# Editing a nanobody against an antibiotic biosynthesis monooxygenase

The surface this nanobody covered lay where strands and helices of the target, an antibiotic biosynthesis monooxygenase from Microbacteriaceae, met around a pocket with an acidic patch beside it. All the structures and binding changes described here were computed, not measured.

The target sequence: MPDSADPVTLIATFRAQQGQGSTVMSLISAYGEVVRAEPGNIFFDIYTDRDDSHAFVIIERYQNHDAFQQHLGGAAGAEFNSHLGPLIEGDGSELQFLRMAP

The starting nanobody: EVQLLESGGGLVQPGGSLRLSCAASGRTSSTYAVAWFRQAPGKERELVSEIIGEDEIYYADSVKGRFTISRDNSKNTLYLQMNSLKPEDTAVYYCNARRIRLGGYFGYWGQGTLVTVSS

Predicted structure:
Amino acid sequence: MPDSADPVTLIATFRAQQGQGSTVMSLISAYGEVVRAEPGNIFFDIYTDRDDSHAFVIIERYQNHDAFQQHLGGAAGAEFNSHLGPLIEGDGSELQFLRMAP
Amino acid sequence: EVQLLESGGGLVQPGGSLRLSCAASGRTSSTYAVAWFRQAPGKERELVSEIIGEDEIYYADSVKGRFTISRDNSKNTLYLQMNSLKPEDTAVYYCNARRIRLGGYFGYWGQGTLVTVSS
């Protein structure tokens, strides 16, 4: 288990269903504004794959484990996911947690 | 996607035993908790037991000492050993897994397996 005081950095990926790229971009952009206003969020950066505008990549960082837990428990995220789910492929986003290199 | 399939339910006499299994298929990474719930006729679904993280285990007071939750990560399977069964344990038992996703937690449920404790 990483030190609870260490920043939490992760990549989230998902792919918008065919024809839903612009709708998903609007939804994630609005959600991103809410996330960046969280006291514990360091950044929430939204990308698409350079060669595939439906493949989304979000890079996120939170001050520590507690900040990330508070983020996960927020009502805004639950609402966002209720709207996102029908618009993306699969059963939800995939997360990759990162360790800073020495 | 994650799919959960329960098995092992059935009819058993009071004082008997059953072992429930829950097989997970699909991507199971980022799972932070697995659990058994039950719902008796006319009642709300209630938490029976859960494993949080690697080894933090909870049991409801009504089942402590009689039920044992366990997990085999090599088989992606969750178990509930139920001993000293009582008529009050009659319920549909549900497997539950919680994963971390973008923006929150996401729960997965099996379809349930019926346990009937009756003479």

Numbering runs sequentially along each chain, with no antibody scheme. At the start, the binder's third variable loop, CDR3, made most of the contacts. Its Leu102 reached into the pocket, while its Arg99 and Arg101 met the acidic patch formed by target Asp91 and Glu94. Each design was built on the running best, initially this nanobody.

1. F106Q replaced a CDR3 phenylalanine that only grazed target Asp91. In this variant, predicted recognition of the target was about equal to that of the running best. Glutamine made the same glancing contact, suggesting that the ring had contributed little. The edit was not kept.

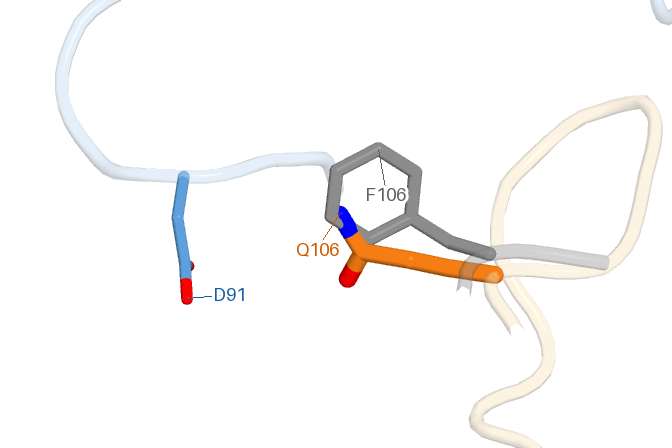
F106Q beside target Asp91, with the old side chain in gray, the new one in orange and the target residue in blue. Only one of the repeated predictions is pictured each time, with dashes for its possible hydrogen bonds; the discussion ignores those that don't recur across predictions.

2. L102E+F106T changed the same peripheral position along with the binder leucine that lay against target Ala12, Phe14, Phe44 and Phe80. Once the pair was introduced, the modelled interaction strengthened, and this became the running best. Glu102 kept the backbone hydrogen bonds to target Asn81 and Ser93 and added hydrogen bonds to Tyr31 and His71, despite the like charge of nearby Glu60. Thr106 remained marginal. Binder Arg99 took over from Arg101 in pairing with target Asp91, and binder Ser29 bonded to target Glu94. Satisfying the pocket's polar groups plausibly helped, though neither edit was tested alone.

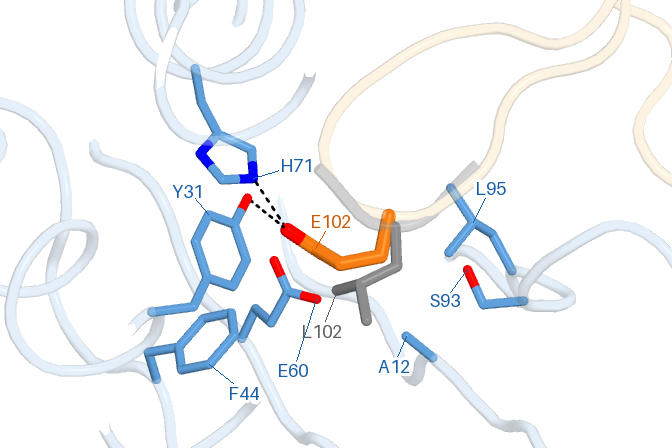
L102E among target residues including Tyr31, Phe44, Glu60 and His71.

3. S29D replaced the CDR1 serine that now hydrogen-bonded to target Glu94. Honestly, the mutant looked like a step backward in the prediction, and it was dropped. It could not be placed reliably, but repulsion between aspartate and Glu94 is a reasonable guess.

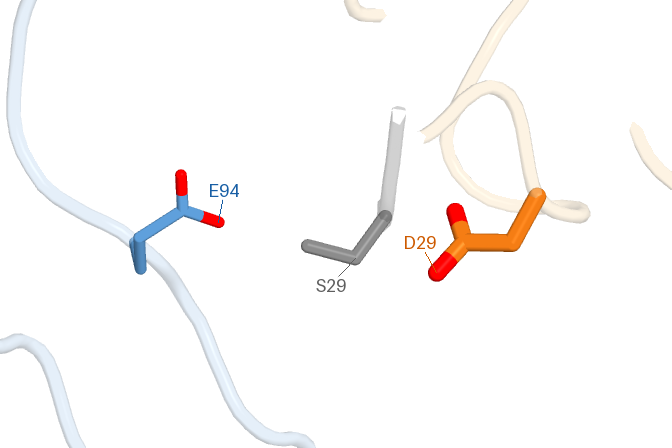
S29D near target Glu94, with the variant laid onto the earlier design's pose.

4. E102G+Y108M removed the binder's pocket glutamate and replaced a CDR3 tyrosine that touched and hydrogen-bonded to target Asp91. Relative to the running best, the pair made the nanobody a far poorer predicted binder, and it was discarded. No dependable arrangement emerged. Glycine would empty the pocket and loosen the loop, while methionine lacks tyrosine's hydroxyl, so either could have hurt.

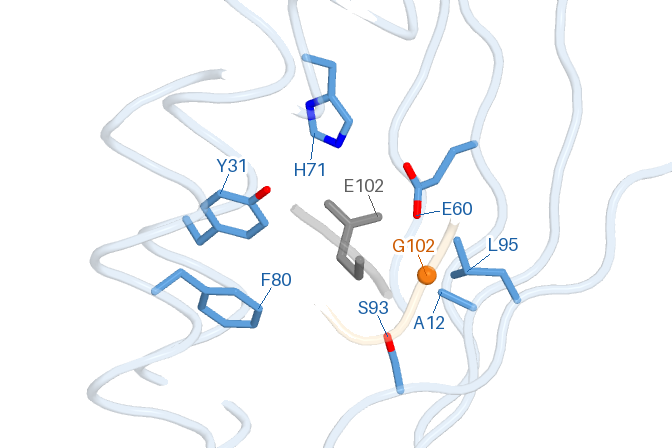
E102G laid onto the earlier design's pose, near target Tyr31, Glu60, His71 and Phe80.

5. R99H+Y105W altered binder Arg99, which paired with target Asp91 and Glu94 and bonded to the Ser93 backbone, and binder Tyr105, which bonded to target Gln69 and leaned on Leu72. These CDR3 edits greatly weakened computed binding and were not kept. The geometry was uncertain. A shorter, mostly neutral histidine would struggle to maintain salt bridges, and tryptophan may have been too bulky.

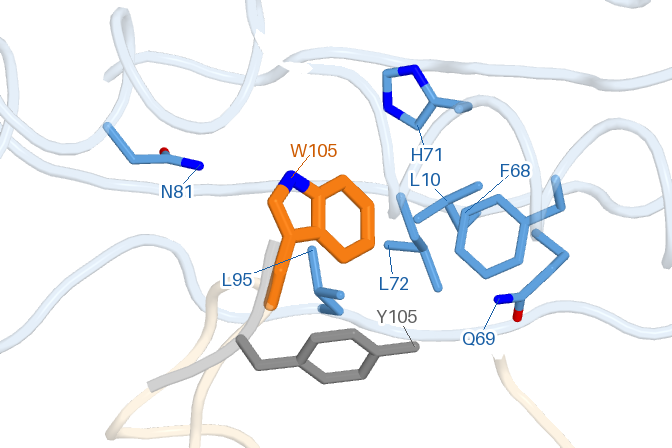
Y105W with target residues including Phe68, Gln69 and Leu72.

6. T31N+I100L changed a CDR1 threonine with no lasting contact and a CDR3 isoleucine resting on target Leu72 and Leu95. In this variant, predicted recognition was greatly improved, making it the running best. Asn31 hydrogen-bonded to target Glu94, and Leu100 lay against target Leu95 and Phe97. The binder also shifted: its Glu50 bonded to target His65 and Gln69 and its Ile52 met Phe97, while its Ser29 and Tyr105 lost their hydrogen bonds. The gain may have come from this repositioning, which engaged CDR2, and cannot be assigned to either edit.

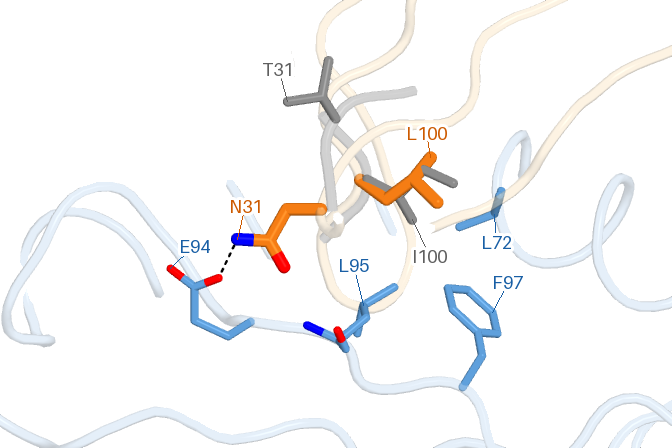
I100L and T31N with target Leu72, Glu94, Leu95 and Phe97.

7. E56M replaced a CDR2 glutamate that touched target Pro2 and formed a salt bridge with the target's own Arg99. Once it was introduced, the modelled interaction strengthened, and the edit was carried forward. Methionine still met Pro2 and also reached target Val8 and Phe97. Covering that hydrophobic patch was probably worth more than the salt bridge.

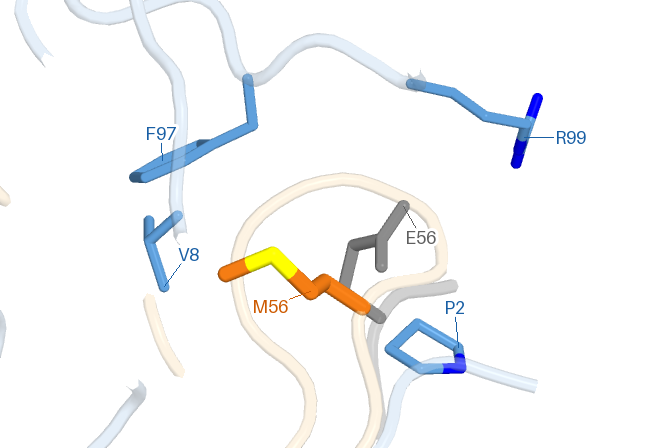
E56M with target Pro2, Val8, Phe97 and Arg99.

8. G104S added a side chain to a CDR3 glycine that just brushed target Leu72 and Asn81. The prediction looked like a wash, so glycine stayed. Serine hydrogen-bonded to Asn81, perhaps gaining only enough to pay for displacing water or constraining the loop.

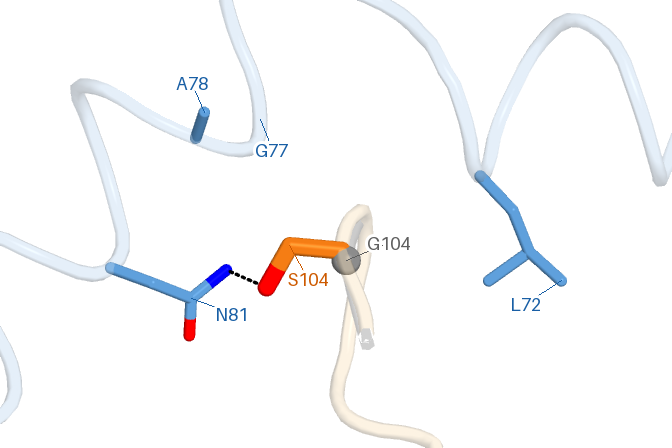
G104S with target Leu72, Gly77, Ala78 and Asn81.

9. E102Y put an aromatic ring in place of the binder glutamate bonded to target Tyr31 and His71. Relative to the running best, it made a far poorer predicted binder and was rejected. Tyrosine contacted target Ala12 and Phe80 and bonded to Glu60 and His71, but lost Tyr31. Elsewhere, contacts with target Pro2, Gln69 and Leu72 disappeared. Accommodating the ring may have disturbed the wider interface.

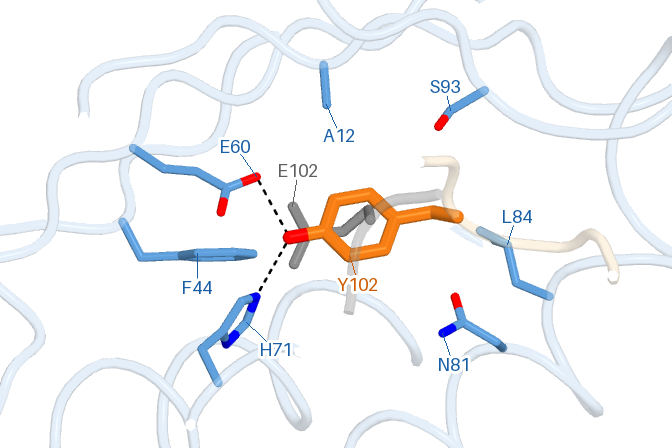
E102Y among target residues including Ala12, Phe44, Glu60 and His71.

10. R101L+G104S combined the serine edit with replacement of binder Arg101, which touched target Gly92 and bonded to the Asp91 backbone. This CDR3 pair left expected binding about as it was, and the running best stood. Leu101 lay against target Asn81 and Gly92, and Ser104 again bonded to Asn81. Since serine alone had been neutral, the arginine seemed dispensable in this setting.

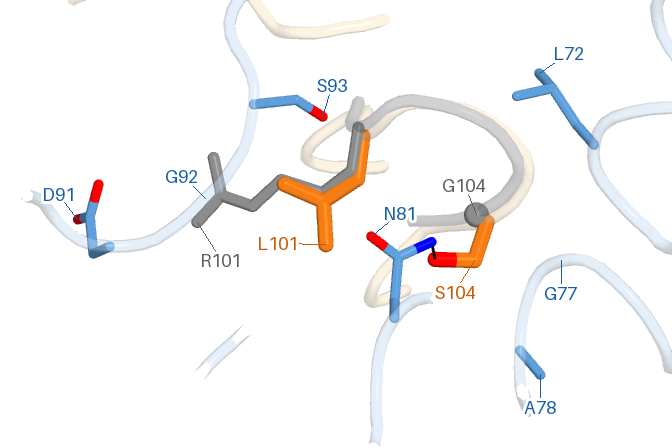
R101L and G104S with target residues including Asn81, Asp91 and Gly92.

11. I52V+G104V shortened the CDR2 isoleucine touching target Phe97 and enlarged the binder glycine near target Leu72 and Asn81. In this variant, computed recognition was far poorer than in the running best, and neither edit was kept. Its placement was unresolved. Thinner contact with Phe97, a branched residue straining CDR3, or both could have been responsible.

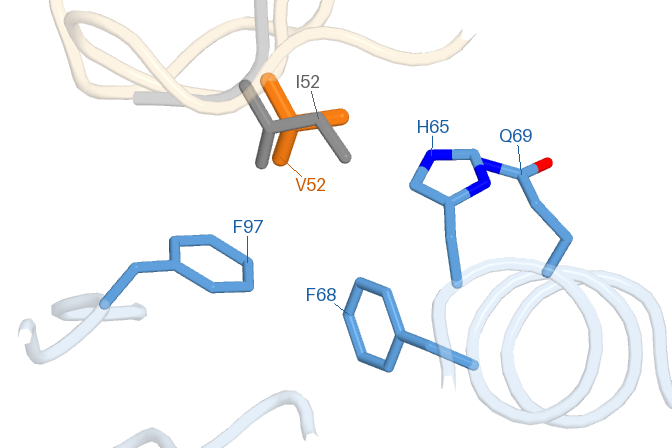
I52V with target His65, Phe68, Gln69 and Phe97.

12. E102W+G104E exchanged the binder's hydrogen-bonding pocket glutamate and the lightly engaged glycine nearby. Once both edits were introduced, the predicted interaction weakened sharply, and they were dropped. Tryptophan touched a broad hydrophobic lining, including target Phe14, Phe44 and Phe80, but lacked the bonds to Tyr31 and His71. Glu104 found no stable partner, and bonds to target Glu94 and Gln69 vanished. The extra hydrophobic contact apparently could not offset the costs, which either edit might have imposed.

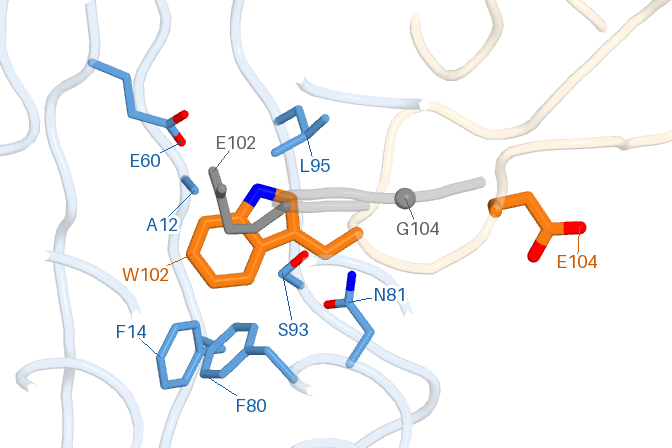
E102W and G104E with target residues including Phe14, Glu60, Phe80 and Asn81.

13. G104A added just a methyl group to the binder glycine that skimmed target Leu72 and Asn81. Honestly, this looked like a large step backward in predicted binding, and glycine was retained. Alanine made no persistent contact, so the contacts did not explain the size of the loss. Perhaps the loop preferred glycine's backbone freedom, and serine had compensated with its hydrogen bond.

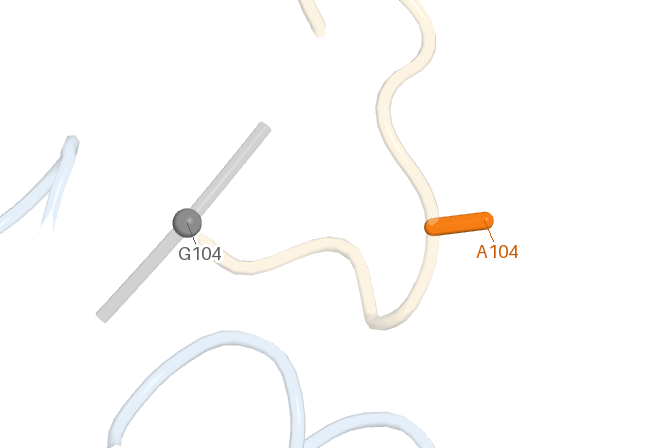
G104A, with the old binder laid onto the new pose and no target residue close enough to draw.

14. G104K put a long, positive side chain on that same glycine beside target Leu72 and Asn81. Relative to the running best, it gave a much poorer modelled binder and was set aside. No trustworthy geometry emerged, though the result fitted the idea that a side chain here carried a cost.

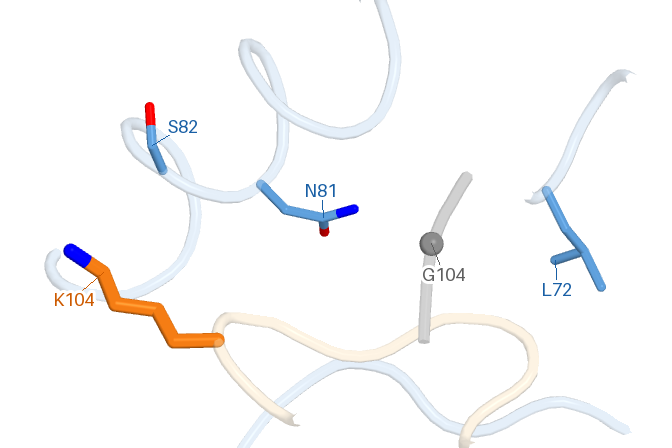
G104K laid onto the earlier design's pose, with target Leu72, Asn81 and Ser82.

15. G53T+G104S changed a CDR2 glycine with no consistent target contact, together with the CDR3 glycine near target Asn81. These edits in separate loops severely weakened predicted binding and were discarded. The binder had no well-defined position. Because G104S alone was neutral, G53T was implicated, at least in this pairing, possibly through distortion of CDR2.

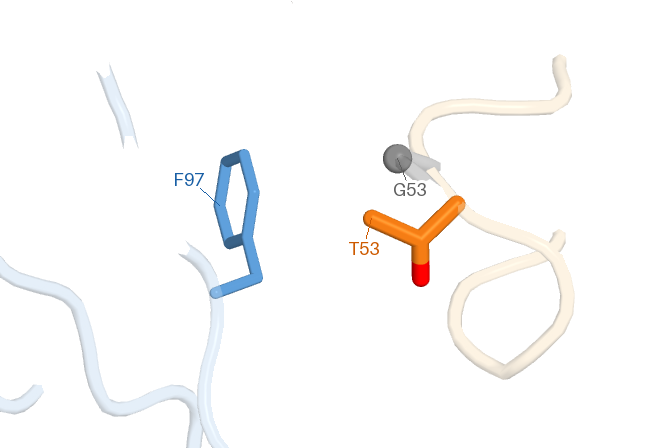
G53T with target Phe97.

16. T28I+R101L replaced a CDR1 threonine lacking a regular partner and the binder arginine beside target Asp91 and Gly92. In this variant, expected recognition was far poorer, so the running best stood. Leu101 again met target Asn81 and Gly92, binder Ile28 stayed unengaged, and contacts with target Asp91 and Phe80 were even gained elsewhere. None of this explained the loss. Design 10 cast suspicion on T28I, although R101L had been accompanied there by G104S.

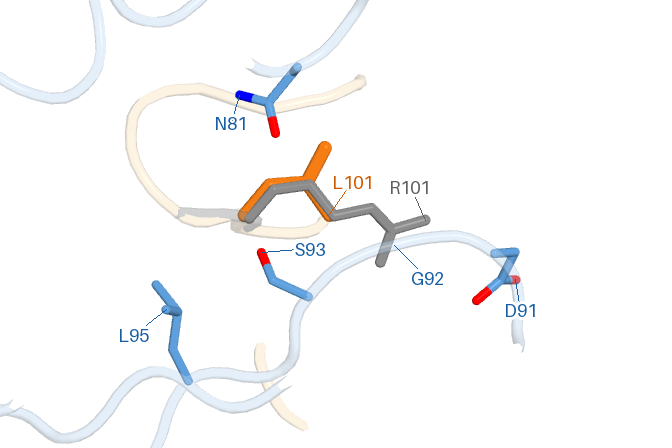
R101L with target residues including Asn81, Asp91 and Gly92.

17. N31R+E50T changed binder Asn31, bonded to target Glu94 and the Leu95 backbone, and binder Glu50, bonded to target His65 and Gln69. Once the pair was introduced, the computed interaction weakened greatly, and it was not kept. The new contacts could not be established. Arginine may have been too long to reproduce asparagine's bonds, or threonine too short to reproduce glutamate's.

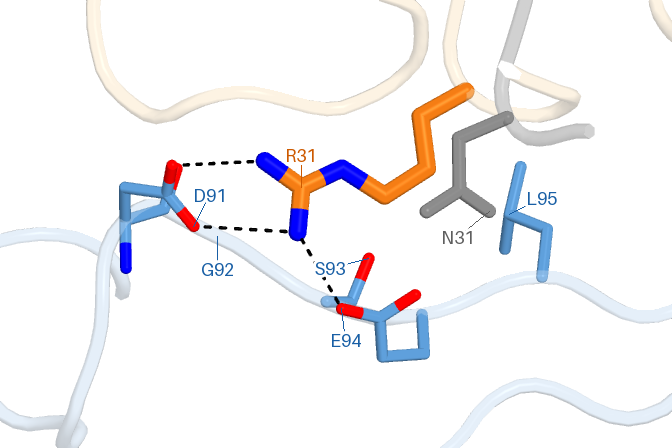
N31R with target residues including Asp91, Glu94 and Leu95.

The best design overall was design 7, carrying T31N+E56M+I100L+L102E+F106T. It was predicted to bind far better than the starting nanobody, and its interface was modelled with confidence.

Its sequence: EVQLLESGGGLVQPGGSLRLSCAASGRTSSNYAVAWFRQAPGKERELVSEIIGEDMIYYADSVKGRFTISRDNSKNTLYLQMNSLKPEDTAVYYCNARRLREGGYTGYWGQGTLVTVSS

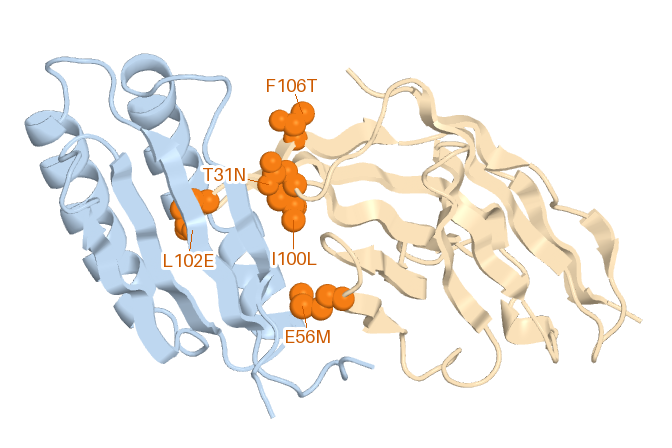
The whole final complex, with the target in pale blue, the binder in pale orange and side chains that differ from the start as orange spheres.

Taken together, the predictions favored glutamate at binder position 102, where it could hydrogen-bond to target Tyr31 and His71 while its backbone held Asn81 and Ser93. They favored hydrophobic side chains around target Phe97, supplied by binder Ile52, Met56 and Leu100. The preferred interface also had well-matched polar partners: binder Asn31 with target Glu94 and the Leu95 backbone, binder Glu50 with target His65 and Gln69, and binder Arg99 with target Asp91. Binder position 106 appeared tolerant of change.

On the binder, the predictions argued against large aromatic rings at 102, aspartate at 29, and every replacement tried for Gly104 except serine, which brought no gain. Paired edits suggested, less conclusively, keeping Gly53 and Thr28 and not leaving the pocket empty. Even residues with little or no target contact called for care, probably because they shaped the loops that carried the interface.